Reshaping a minibinder against FliT

The target is the flagellar protein FliT from Methylicorpusculum. Its site is mostly helical, with a short loop, and mixes hydrophobic side chains, including several methionines, with charged and polar ones. All structures and binding effects here come from computation, not measurement, and may be mistaken.

Target sequence: MNAATLEQALDLTEQMLMLALQQEWEQLNQLEALQRETIQSFFNQGAVLTQNDQSLIIKINSLLDQVIALSEDQMHSLNDQMTQMKKGRAAAKAYGQGEP

Starting binder, 94 residues: MEEEEAEEELREMRRRLLRLRKILRKALEEVLKLLEEEDEENEDKQEEFKEFAQKLLDLRSYLLIMFRDYIKAIKAFRKALGFDGDDDDDKKKK

Backbone model:
Amino acid sequence: MNAATLEQALDLTEQMLMLALQQEWEQLNQLEALQRETIQSFFNQGAVLTQNDQSLIIKINSLLDQVIALSEDQMHSLNDQMTQMKKGRAAAKAYGQGEP
Amino acid sequence: MEEEEAEEELREMRRRLLRLRKILRKALEEVLKLLEEEDEENEDKQEEFKEFAQKLLDLRSYLLIMFRDYIKAIKAFRKALGFDGDDDDDKKKK
């Protein structure tokens, strides 16, 4: 049985960041479950956290903050696009061409 | 009427996501503070850190699921408005 490591979790987290950059949110969510299980398995081993472990945890959290920042940007972009679509429909109706 | 209720639901989901993001950012700051206090040999501090890390993982999972659901809901709403949501992602290049 291979022991879960924080380096494995870091690798998964880097893959999550790539998926967020590609806007593949469903695949990211599936990968997050595996990353979370890896981290949970590491903590369940009961080992004392070394300085290297703490550095890895900080880096993992920093990358996840970037993933979440990208999700926030996507949310704002979709909301802005929806606002522009509603303005376009209103303008088209005003000219009479929007009556499909 | 149904469109206005769906739009309000999307706004509520967005507000919850933004609040969760603030909570996560603050929780990360607390993790960094715990590490700055230095004494990693203290068993009570180690257990406190592990419990806190676990709570962070739960919040991250919840937030990412909510983002997935939000994106699905906004794409469905855009499709109901008569727009093809696929053009918004990759179809432009096609």

The binder met FliT mainly through two helices. Each variant was built on, and compared with, the best design so far, called the reference.

With F49→L, predicted binding was much weaker. In the binder's second helix, F49 had rested against target L49 and I57, and the variant had no reliable docked structure. Leucine is also hydrophobic, so the size or flat shape of the ring probably mattered.

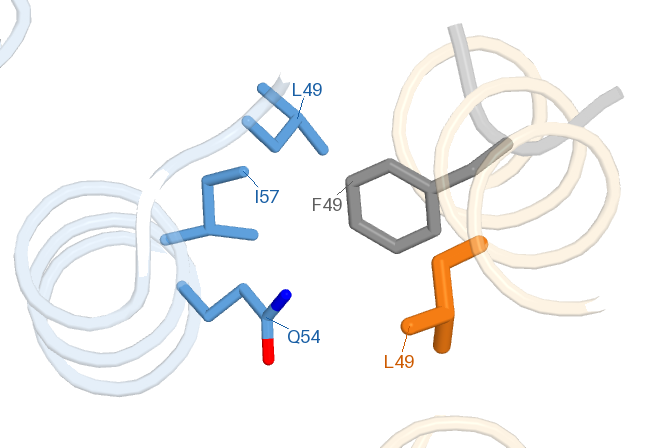
F49→L near target L49, Q54 and I57, with the old side chain gray, the new one orange and target residues blue. In every panel, a dashed line is a polar contact in that particular model; a bond that most other predictions lack is treated as absent in the text.

The pair L10→M and F83→L gave a poorer predicted binder, with an uncertain placement. Binder L10, in the first helix, had only grazed target M82, while F83, in a loop, lay against target M85 and R89. Losing the ring is a plausible cause, but neither substitution was tried alone.

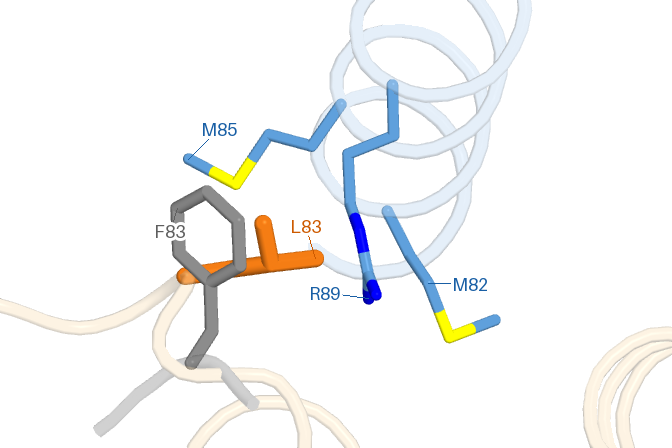
F83→L near target M82, M85 and R89.

K50→Y lowered predicted affinity. The lysine, in the second helix, had leaned on target F43 and hydrogen-bonded to the backbone of A47 in the target's loop. No dependable complex emerged, though a bulky, rigid ring may fit poorly there.

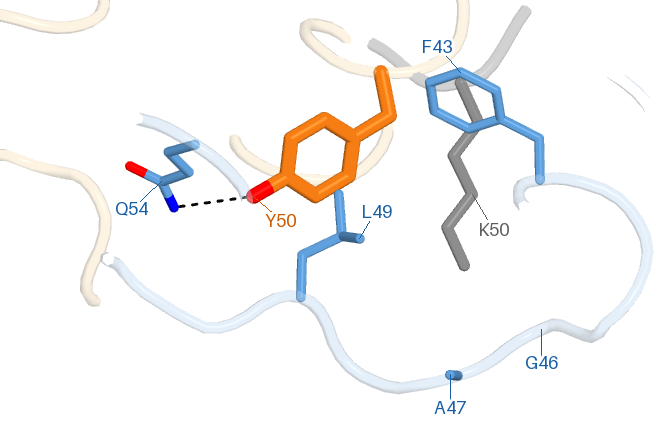
K50→Y near target F43, G46, A47, L49 and Q54.

L57→T was predicted to destabilize the complex severely, leaving no trustworthy binding mode. Binder L57, midway along the second helix, had touched target I39. Threonine is shorter and branches next to the backbone, which may cost both reach and helix stability.

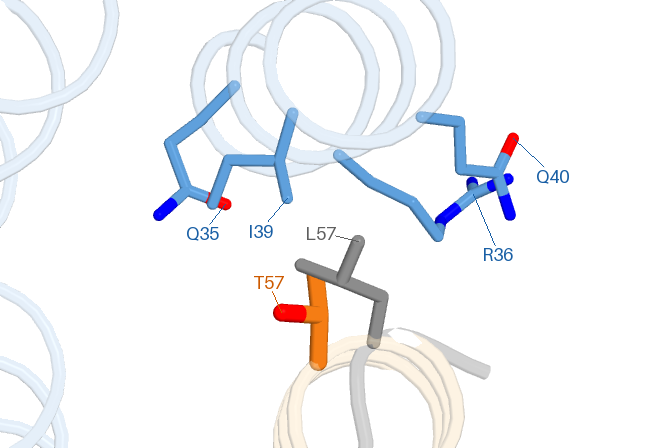
L57→T near target Q35, R36, I39 and Q40.

Y70→L was far inferior by the score. Further along the same helix, the tyrosine had lain against target M75, and the variant could not be placed reliably. Aromatic rings pair well with methionine sulfur, an interaction leucine cannot reproduce.

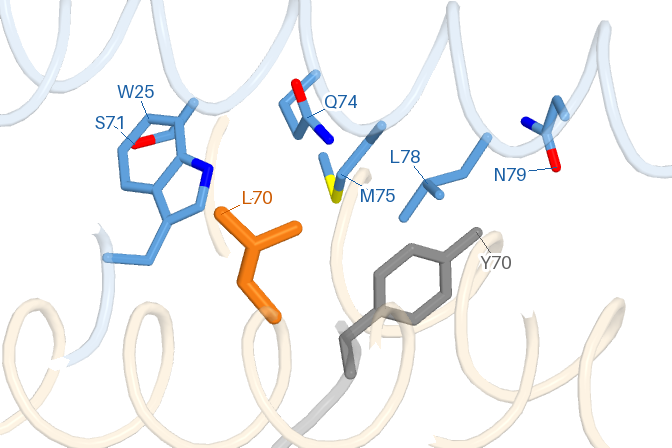
Y70→L near target W25, S71, Q74, M75, L78 and N79.

Predicted affinity fell sharply with I65→E. Binder I65 had only brushed target N29, and the variant's docking was unresolved, so the contacts do not explain the size of the loss. A charge here might disturb the binder's own fold.

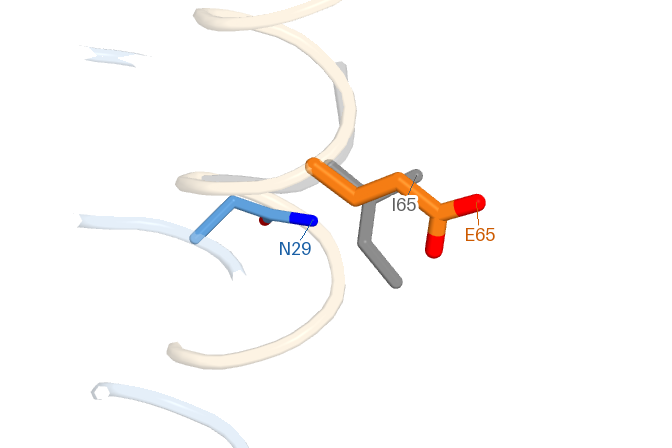
I65→E near target N29.

Together, R68→K and K72→W weakened predicted binding. In the second helix, R68 had touched target E26, while K72 had no lasting partner on FliT. Without a credible bound structure, the shorter cation and the added bulk both remained suspects.

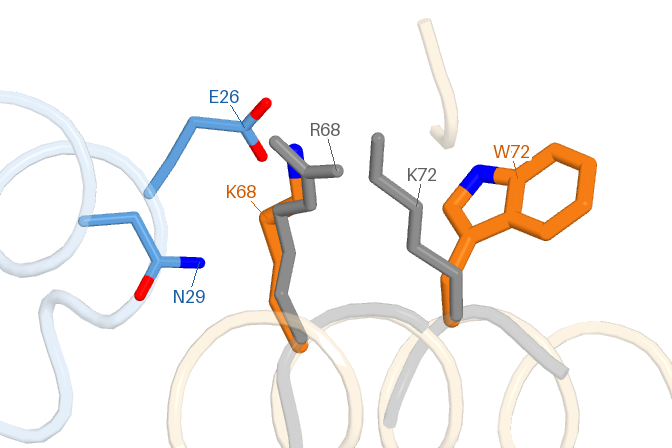
R68→K and K72→W near target E26 and N29.

R21→E made a much poorer predicted binder, with no settled position on FliT. From the first helix, the arginine had formed salt bridges with target D65 and E72 and lain along I68 and A69. Reversing its charge presumably turned attraction into repulsion.

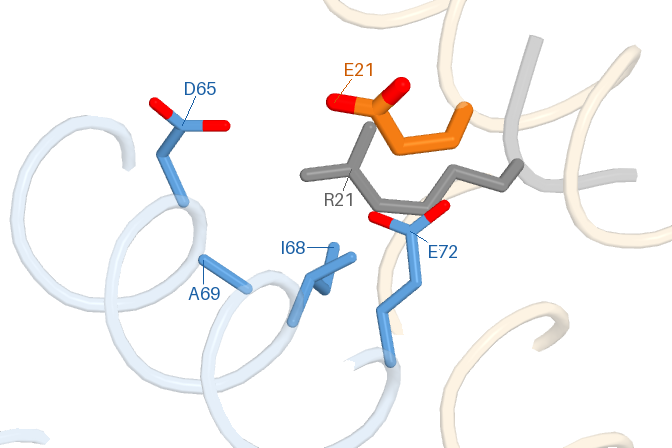
R21→E near target D65, I68, A69 and E72.

M66→N increased predicted affinity and became the reference. Neither residue at this second-helix position made steady contact with FliT, and binder I74 lost its contact with target M82. The interface offers no explanation, so the benefit may lie within the binder.

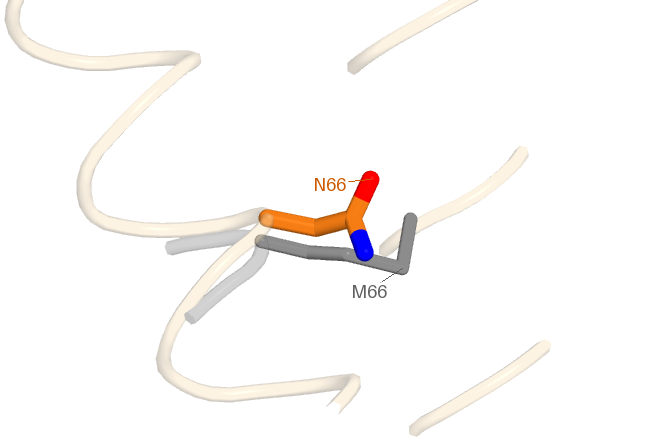
M66→N, with no target residue close enough to be drawn.

The combination of I71→F and F77→W was predicted to stabilize the complex and was carried forward. Binder I71 had touched only target W25, whereas phenylalanine also reached S71, Q74, M75 and L78. Tryptophan at 77 kept the contact with target M82 and added M85 and K86. Nearby, binder I74 regained target M82, although binder L64 lost target L28 and binder F67 lost target W25. Larger rings seem to cover this methionine-rich stretch better, but the credit belongs to the pair.

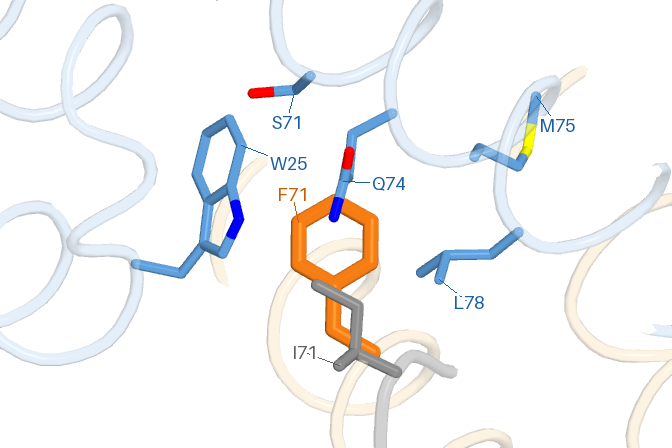
I71→F near target W25, S71, Q74, M75 and L78.

With L28→I and Y70→S, predicted binding was far weaker and the docking uncertain. Binder L28, in the first helix, had contacted target N61, and Y70 had covered target M75. This second removal of the ring at 70 echoed the leucine result, though isoleucine at 28 may have contributed.

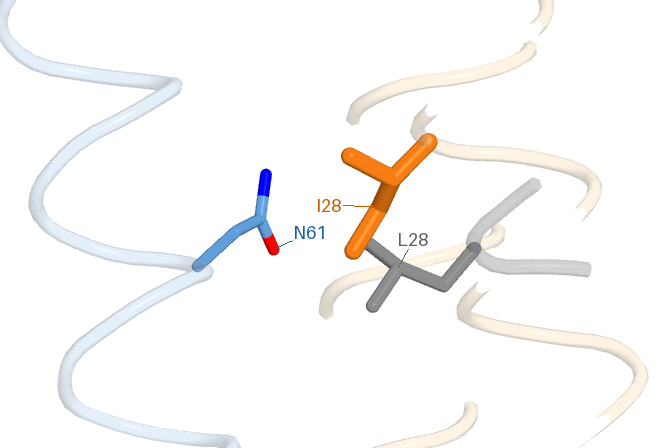
L28→I near target N61.

L57→H with R68→F was superior by the score and became the reference. Histidine kept leucine's contact with target I39, reached target L64 and hydrogen-bonded to target Q35, suiting a spot that is part greasy and part polar. Binder R68 had by then been touching target N29, and phenylalanine extended this to target L28 and E32. Either substitution could have driven the gain, which came even though binder R21 lost its salt bridge to target D65.

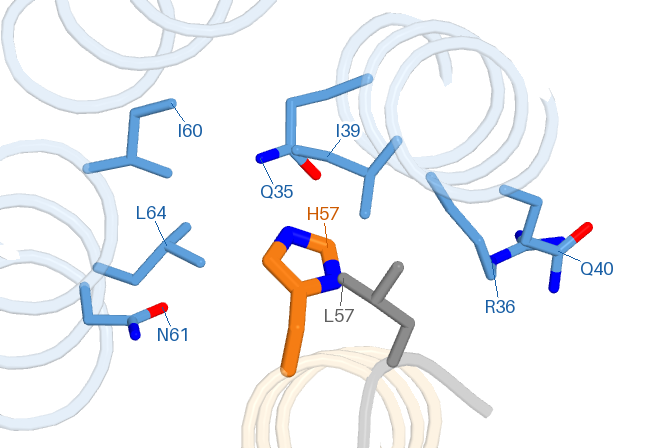
L57→H near target Q35, R36, I39, Q40 and L64.

Combining L64→N and F71→Y decreased predicted affinity greatly, and no convincing complex was found. Binder L64 had sat against target E32, V67 and I68, and F71 among target W25, M75, L78 and their neighbors. Both substitutions put polar groups into largely hydrophobic surroundings, where shedding water is costly, and either could have been responsible.

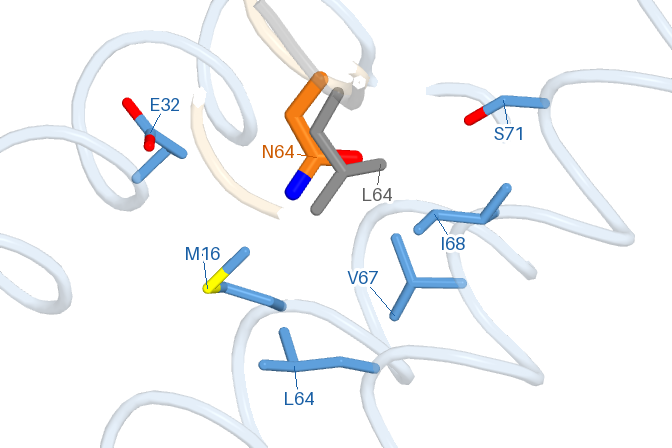
L64→N near target M16, E32, L64, V67, I68 and S71.

K50→I left predicted binding about the same and was not kept. Lysine had touched target F43 and L49 and hydrogen-bonded to the backbone of G46 and A47. Isoleucine touched target L49 and Q54 instead, while binder F49 lost target L49 and gained I58. Those hydrogen bonds therefore looked replaceable, suggesting that the earlier tyrosine suffered more from its shape.

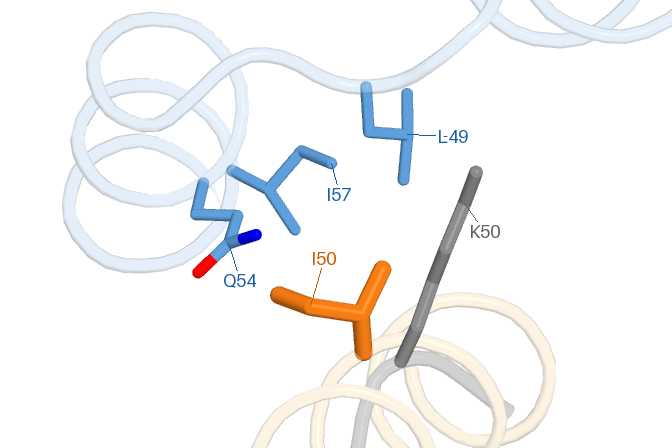
K50→I near target L49, Q54 and I57, with the old binder laid onto the new pose.

R21→S with Y70→F gave a poorer predicted binder. Serine gave up arginine's salt bridge to target E72 and scarcely reached that residue, while phenylalanine kept tyrosine's contact with target M75. The lost charge is the likelier cause, consistent with R21→E, but the missing hydroxyl could also have mattered.

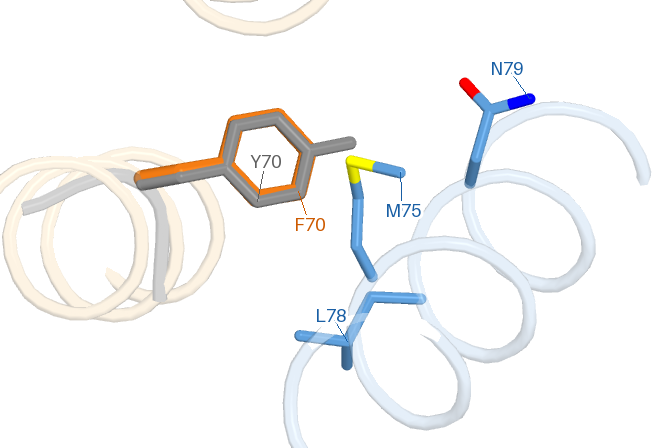
Y70→F near target M75, L78 and N79.

Q54→V and H57→V together were inferior by the score. Valine at binder position 54 still touched target F43, as glutamine had. Valine at 57 contacted target R36 and I39 but lost histidine's hydrogen bond to Q35 and its reach to target L64. Elsewhere, binder D58 gained a hydrogen bond to target Q40, and binder R60 lost a salt bridge to target D65. As with threonine, a short, branched residue may suit 57 poorly, though the substitution at 54 was not separated out.

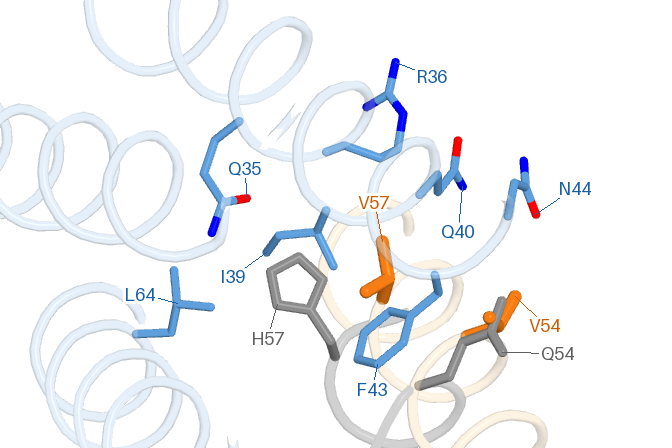
H57→V and Q54→V near target Q35, R36, I39, Q40, F43 and L64.

The best design carried L57→H, M66→N, R68→F, I71→F and F77→W. It was far superior to the start by the score, with a confidently modelled interface.

Final binder: MEEEEAEEELREMRRRLLRLRKILRKALEEVLKLLEEEDEENEDKQEEFKEFAQKLHDLRSYLLINFFDYFKAIKAWRKALGFDGDDDDDKKKK

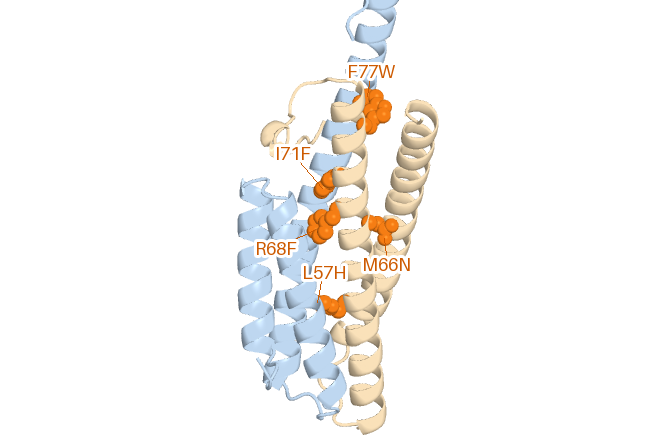
The final complex, with the target pale blue, the binder pale orange and side chains that differ from the start as orange spheres.

Against FliT, the predictions favor an interface carried by the binder's second helix and rich in aromatic side chains. The clearest cases are binder F49 against target L49 and Y70 against target M75. Support from paired substitutions extends to F68 near target L28, F71 between target W25 and L78, and W77 and F83 along target M82, M85 and R89. Binder position 64 appears to need a hydrophobic residue facing target V67 and I68.

Among polar residues, the predictions favor arginine at binder position 21, opposite target E72, and histidine at 57, where it can meet both target Q35 and I39. Asparagine was preferred to methionine at 66 for reasons that remain unclear, and 50 accepted lysine or isoleucine. They argue against an acid at 21 or 65, tyrosine at 50, short branched residues at 57, and giving up the rings at 49 and 70.